The binder covers a patch of helices and loops that takes in the tail of the target's chain, where leucines and a proline lie among lysines and other polar residues. The target is a DUF5071 domain-containing protein from Acholeplasmataceae, possibly a single domain of it, and the binder is a nanobody (VHH). Every structure and outcome here is computed by a structural model, so the effects are plausible but have not been measured.

Target sequence: MTGDILKLLSELNWNNKEKQTIAIKVLSSRKDYNFKMLIAPLQNEFYENQGIWWKDIALGCAIVLSNKSDSEIINLLPDLLVWLQDLNWPGAVEVFERLKKIPYLLIKKYLNDTIYKAQIENDDQWIEWLTLLNKSLLTL

Starting nanobody: QVQLVESGGGLVQPGGRLRLSCAASGFTSSIVAMQWYRQSPGTERELVAAIIMKDGSTDYGDSVKGRFTISRDNAKTTVYLEMNSLKPEDTATYYCSAAAGYNLYWGRGTQVTVSS

Residues are numbered sequentially along each chain, not by an antibody scheme. Each step is made on, and compared with, the working design, meaning the best one so far.

## Lysine at 102

What does Y102K do in the binder's CDR3, where Tyr102 rests against the target's Asn67?

The replacement is predicted to be advantageous, and it enters the working design. Lys102 keeps the contact with Asn67 and adds a hydrogen bond to it. A flexible polar side chain probably suits this polar edge of the site better than an aromatic ring does.

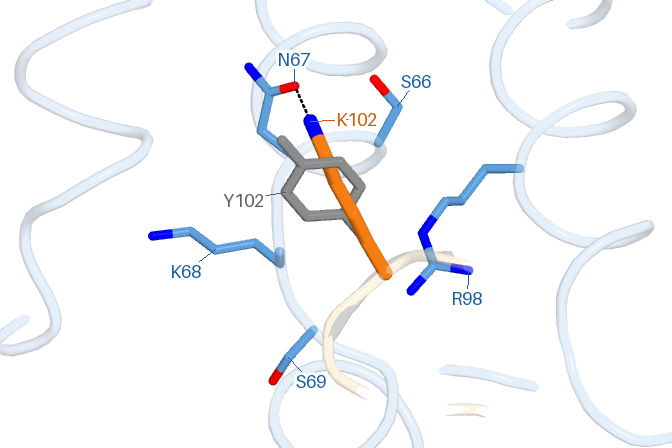
Y102K beside target Ser66, Asn67 and Arg98, with the old side chain gray, the new one orange and target residues blue. These views use one predicted model apiece and draw its polar contacts as dashes; the description keeps to bonds found in a majority of the models.

## Valine at 35

Gln35, in the binder's CDR1, lies against the target's Pro103. How does Q35V fare?

It gives a far poorer predicted binder and is dropped. The model cannot place the variant reliably, so there are no new contacts to read. Valine is short, branched and nonpolar, and may lack the reach or the hydrogen-bonding ability this position needs.

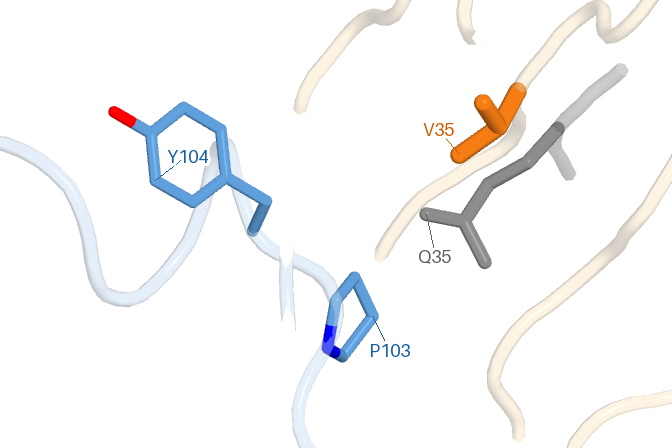
Q35V with target Pro103 and Tyr104.

## Leucine at 59

The binder's Asp59, in CDR2, touches the target's Leu105 and forms a salt bridge with its Lys108. What follows from D59L?

This is predicted to be severely damaging, so Asp59 stays. No dependable binding arrangement emerges. Leucine might seem a good neighbor for Leu105, but it cannot pair with a lysine, and losing the salt bridge is the likely cost.

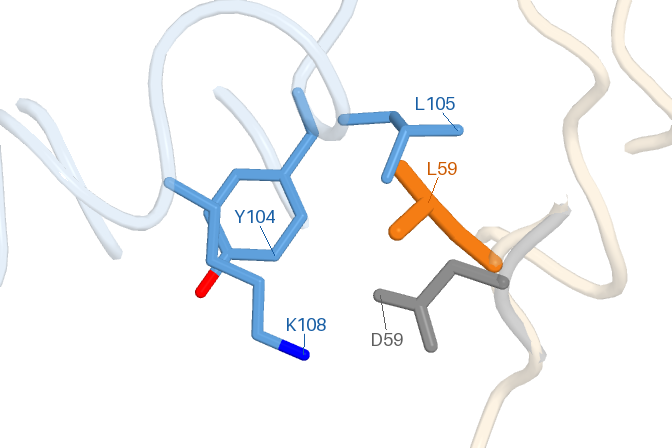
D59L overlaid on the earlier design's pose, with target Tyr104, Leu105 and Lys108.

## Leucine at 52

Does I52L matter, given that the binder's Ile52, in CDR2, nestles against the target's Leu105 and Leu106?

The swap is predicted to be tolerated, with no clear gain, and is not kept. Leu52 meets the same leucines, which suggests that this hydrophobic spot accepts either branching pattern.

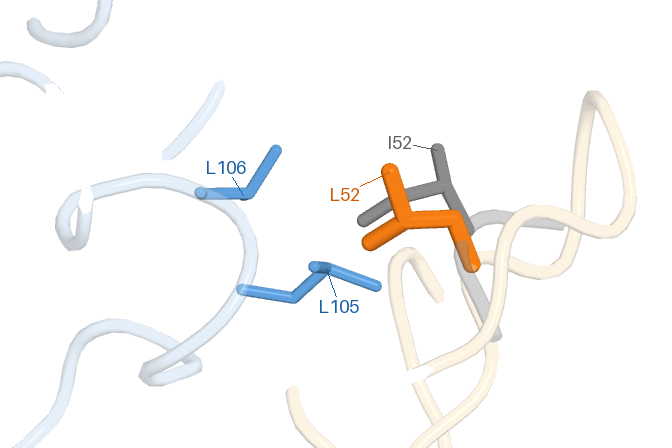
I52L with target Leu105 and Leu106.

## Glycine at 99

Ala99, in the binder's CDR3, sits against the target's Pro103. What happens when A99G removes its methyl group?

The result is a better predicted binder, which becomes the working design. Gly99 only grazes Pro103, but the binder's Leu104 now reaches that proline, and its Gln35 gains a hydrogen bond to the backbone of target Tyr104. The smaller residue seems to let its neighbors settle closer to the target.

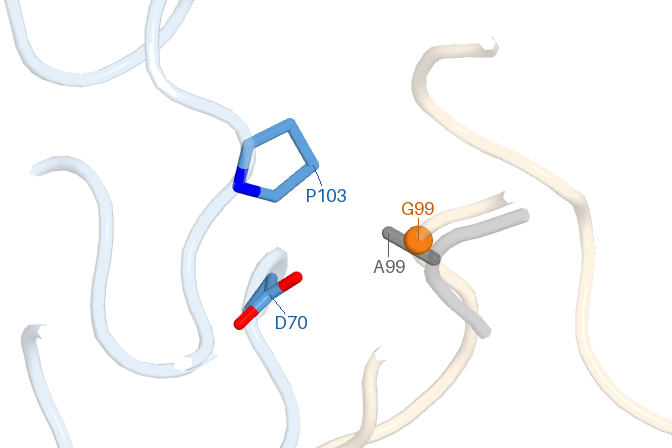
A99G with target Asp70 and Pro103.

## Isoleucine at 104

What comes of L104I, where the binder's CDR3 leucine leans on the target's Lys101 and Pro103?

The replacement is predicted to be damaging and is set aside. Ile104 still touches Lys101 but loses Pro103. Isoleucine branches closer to the backbone than leucine, and that shape apparently cannot span both residues.

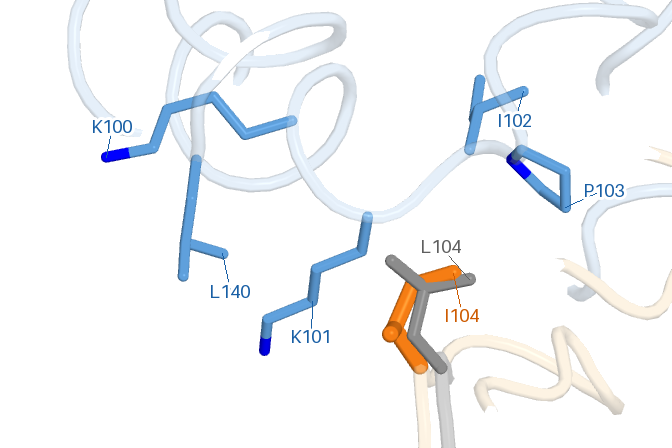
L104I with target Lys101, Pro103 and Leu140.

## Asparagine at 99

The binder's Gly99 makes only faint contact with the target's Pro103. How does G99N compare?

It is a poorer predicted binder, and glycine remains. Asn99 does contact Pro103 and forms a hydrogen bond to the backbone of target Lys101. However, the binder's Gln35 loses both Pro103 and its bond to Tyr104, while its Val32 loses target Leu106. A side chain at 99 probably crowds the center, costing more than it adds.

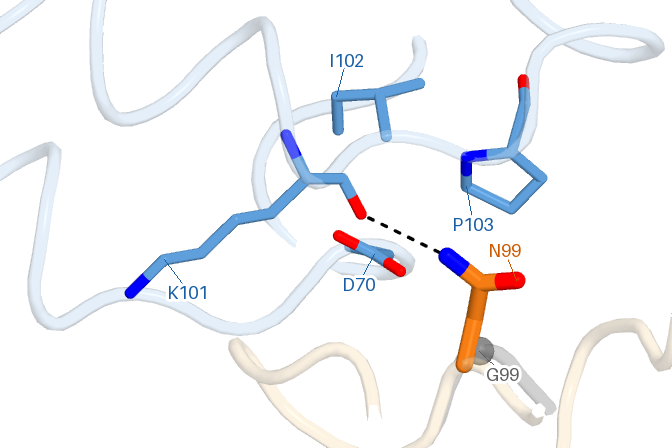
G99N with target Asp70, Lys101 and Pro103.

## Positions 33 and 35

In the binder's CDR1, Ala33 and Gln35 both touch the target's Pro103, and Gln35 also bonds to the backbone of target Tyr104. What do A33L and Q35M do together?

The pair is predicted to be heavily damaging and is discarded, with no trustworthy model of the complex. Leucine may be too bulky beside the proline, and methionine cannot reproduce glutamine's hydrogen bond. Either replacement, or both, could be responsible.

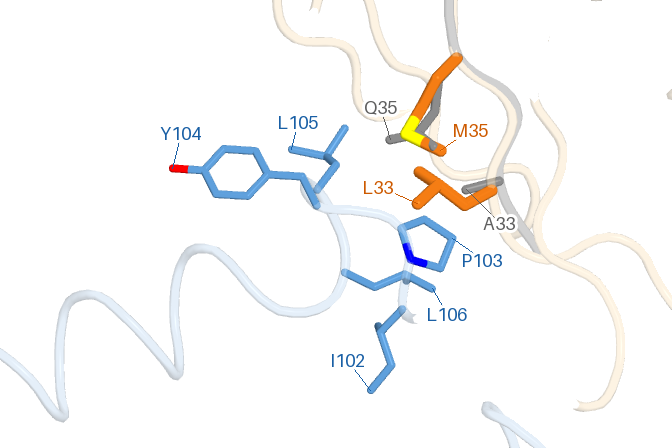
A33L and Q35M overlaid on the earlier design's pose, with target Pro103, Tyr104 and Leu106.

## Positions 59 and 104

What is the effect of D59A with L104F? The binder's Asp59 meets target Leu105 and Lys108, while its Leu104 meets target Lys101 and Pro103.

A much poorer predicted binder results, and neither replacement is kept. Its placement on the target is too uncertain to interpret. Alanine removes the charge, as leucine did at 59, which might be enough to explain the outcome. The phenylalanine cannot be judged separately.

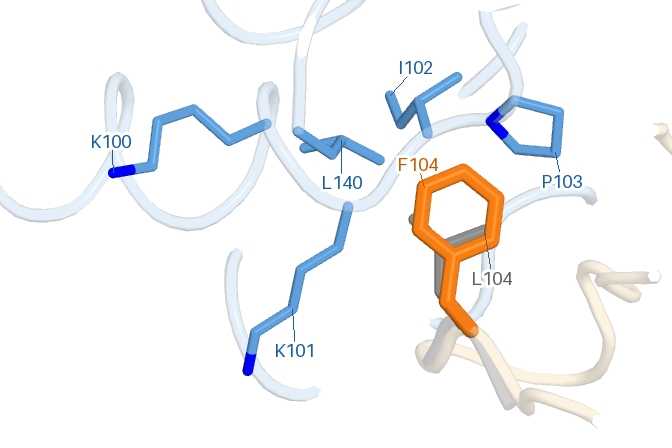
L104F with target Lys101, Pro103 and Leu140.

## Isoleucine at 57

Ser57, in the binder's CDR2, just brushes the target's Leu105. What does S57I make of that position?

The change is predicted to be tolerated but brings no clear benefit, so serine stays. Ile57 also only skims Leu105, and is probably too far out for its hydrophobic bulk to count.

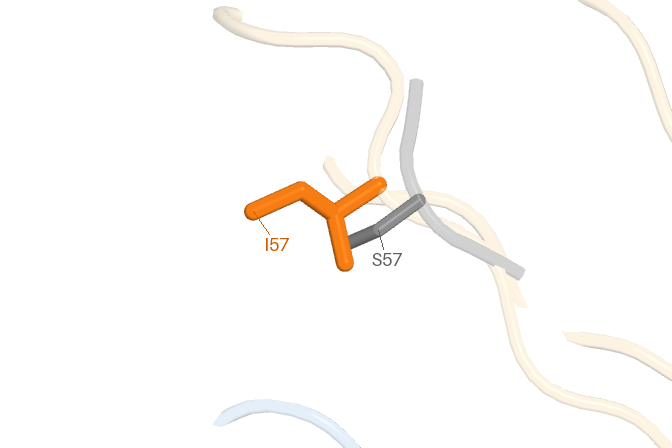
S57I, with no target residue close enough to be drawn.

## Serine at 104

How does L104S affect the design, given that the binder's Leu104 covers target Lys101 and Pro103?

It is predicted to be strongly damaging, and leucine is retained. Ser104 hardly reaches Lys101 and leaves Pro103 altogether. The binder's framework Arg45 also shifts, trading its contact with target Leu140 for a backbone hydrogen bond to Thr139. Serine is likely too small and polar to fill the space that leucine occupies.

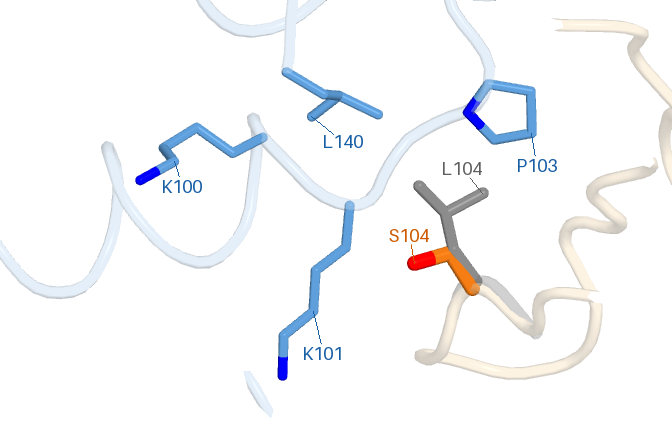
L104S with target Lys101, Pro103 and Leu140.

## Positions 58 and 103

The binder's Thr58, in CDR2, lightly touches target Leu105, and its Asn103, in CDR3, lightly touches target Lys101. What do T58F and N103D bring?

Together they are predicted to be advantageous, and both join the working design. Asp103 forms a salt bridge with Lys101, while Phe58 remains at the fringe of Leu105. Meanwhile the binder's Asp59 loses contact with Leu105, and its Lys102 loses the hydrogen bond to Asn67. The new charge pair is a plausible explanation, but this step cannot divide the credit.

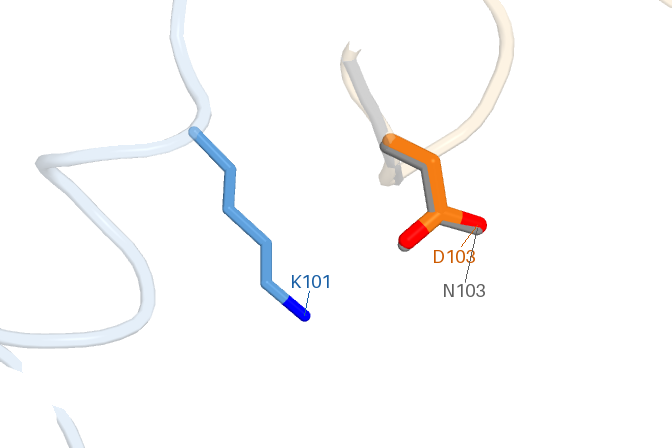
N103D with target Lys101.

## Glutamate at 103

With the binder's Asp103 paired to the target's Lys101, what does the longer side chain of D103E do?

The variant is neither a better nor a poorer predicted binder, so aspartate stays. Glu103 keeps the salt bridge, and the binder's Lys102 regains its hydrogen bond to Asn67 without evident benefit. Charge seems to matter more than length here, perhaps because lysine is flexible enough to meet either acid.

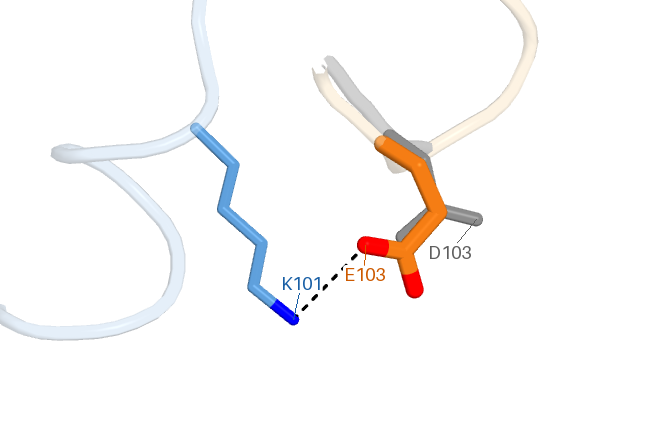
D103E with target Lys101.

## Back to position 52

The binder's Ile52 still lies against target Leu105 and Leu106. How does I52L behave in the present working design?

Once again it is predicted to be tolerated and is not adopted. Leu52 keeps the same partners, so the changes elsewhere do not appear to have altered what this spot accepts.

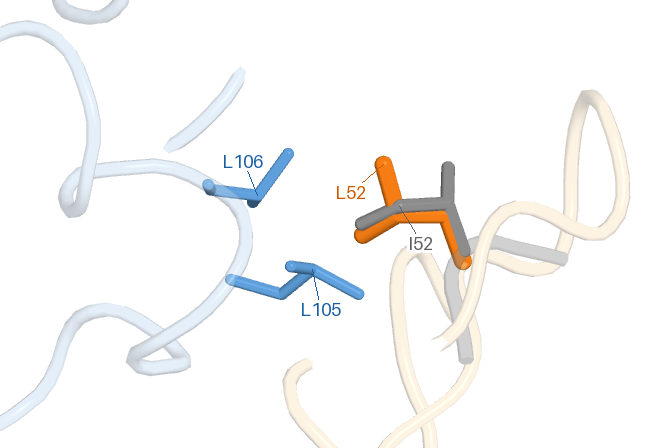
I52L in the updated design, with target Leu105 and Leu106.

## Positions 33 and 58

What happens with A33G and F58L, when the binder's Ala33 rests on target Pro103 and its Phe58 only grazes target Leu105?

Predicted binding stays about level, and the working design is unchanged. Gly33 largely lets go of Pro103, and Leu58 is as marginal as phenylalanine was. The binder's Val32 picks up Pro103 and its Asp59 regains Leu105, which may offset the lost methyl group.

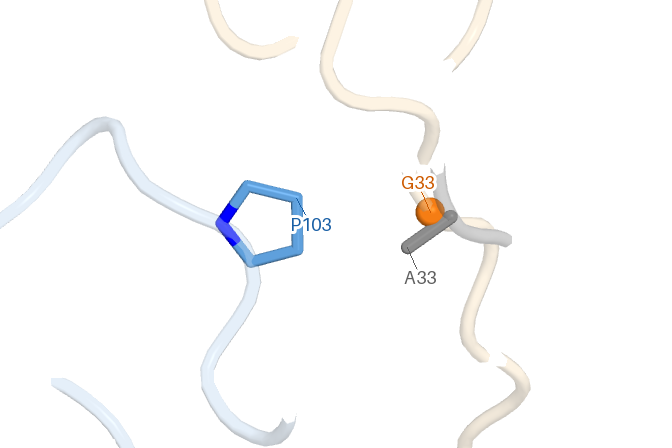
A33G with target Pro103.

## Asparagine at 102

The binder's Lys102 lies alongside the target's Asn67. What does K102N change?

This replacement is predicted to be tolerated, without improvement, and lysine stays. Asn102 makes a hydrogen bond to the backbone of target Ser66 instead. The position therefore seems to suit a polar side chain without requiring a positive charge.

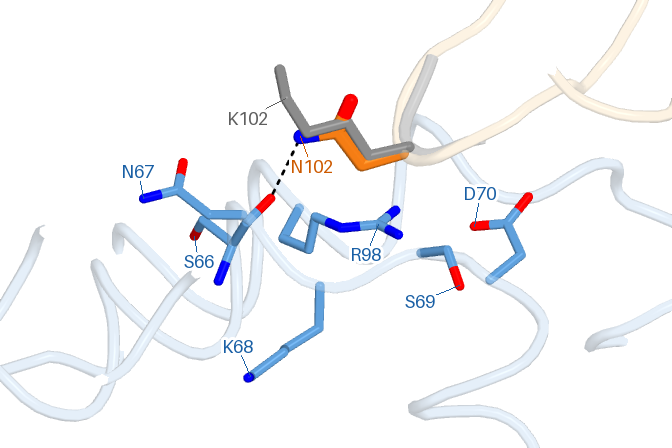
K102N with target Ser66, Asn67 and Asp70.

## The resulting design

The best design overall carries T58F, A99G, Y102K and N103D. It is a far better predicted binder than the start, and its interface is modelled with confidence.

Final nanobody: QVQLVESGGGLVQPGGRLRLSCAASGFTSSIVAMQWYRQSPGTERELVAAIIMKDGSFDYGDSVKGRFTISRDNAKTTVYLEMNSLKPEDTATYYCSAGAGKDLYWGRGTQVTVSS

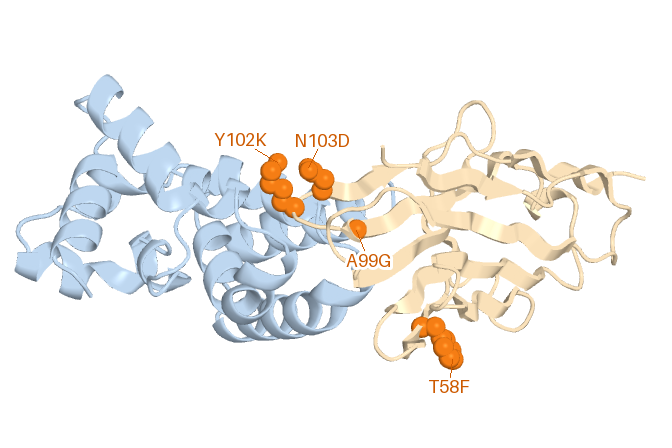
The whole final complex, with the target pale blue, the binder pale orange and side chains that differ from the start as orange spheres.

## What this target wants

The predictions favor a close fit around the target's Pro103. On the binder, that means glycine at 99, a small residue at 33, leucine at 104, and glutamine at 35 to bond with the backbone of target Tyr104. Next to this center, the target's Leu105 and Leu106 meet the binder's Val32, Ala50 and either isoleucine or leucine at 52.

The target's lysines appear to favor acidic partners: aspartate at binder position 59 for Lys108, and aspartate or glutamate at 103 for Lys101. Lysine or asparagine suits position 102, while 57 and 58 seem peripheral.

The binder's framework residues Tyr37, Glu44, Arg45, Leu47 and Trp106 hold the target's tail, from Leu137 to Leu140, and the backbone of its Gly101 bonds to target Asp70. None of these is varied, so their importance is untested.

The predictions argue against removing the charge at 59, putting valine at 35 or pairing bulkier nonpolar residues at 33 and 35, filling position 99, and shrinking or rebranching Leu104.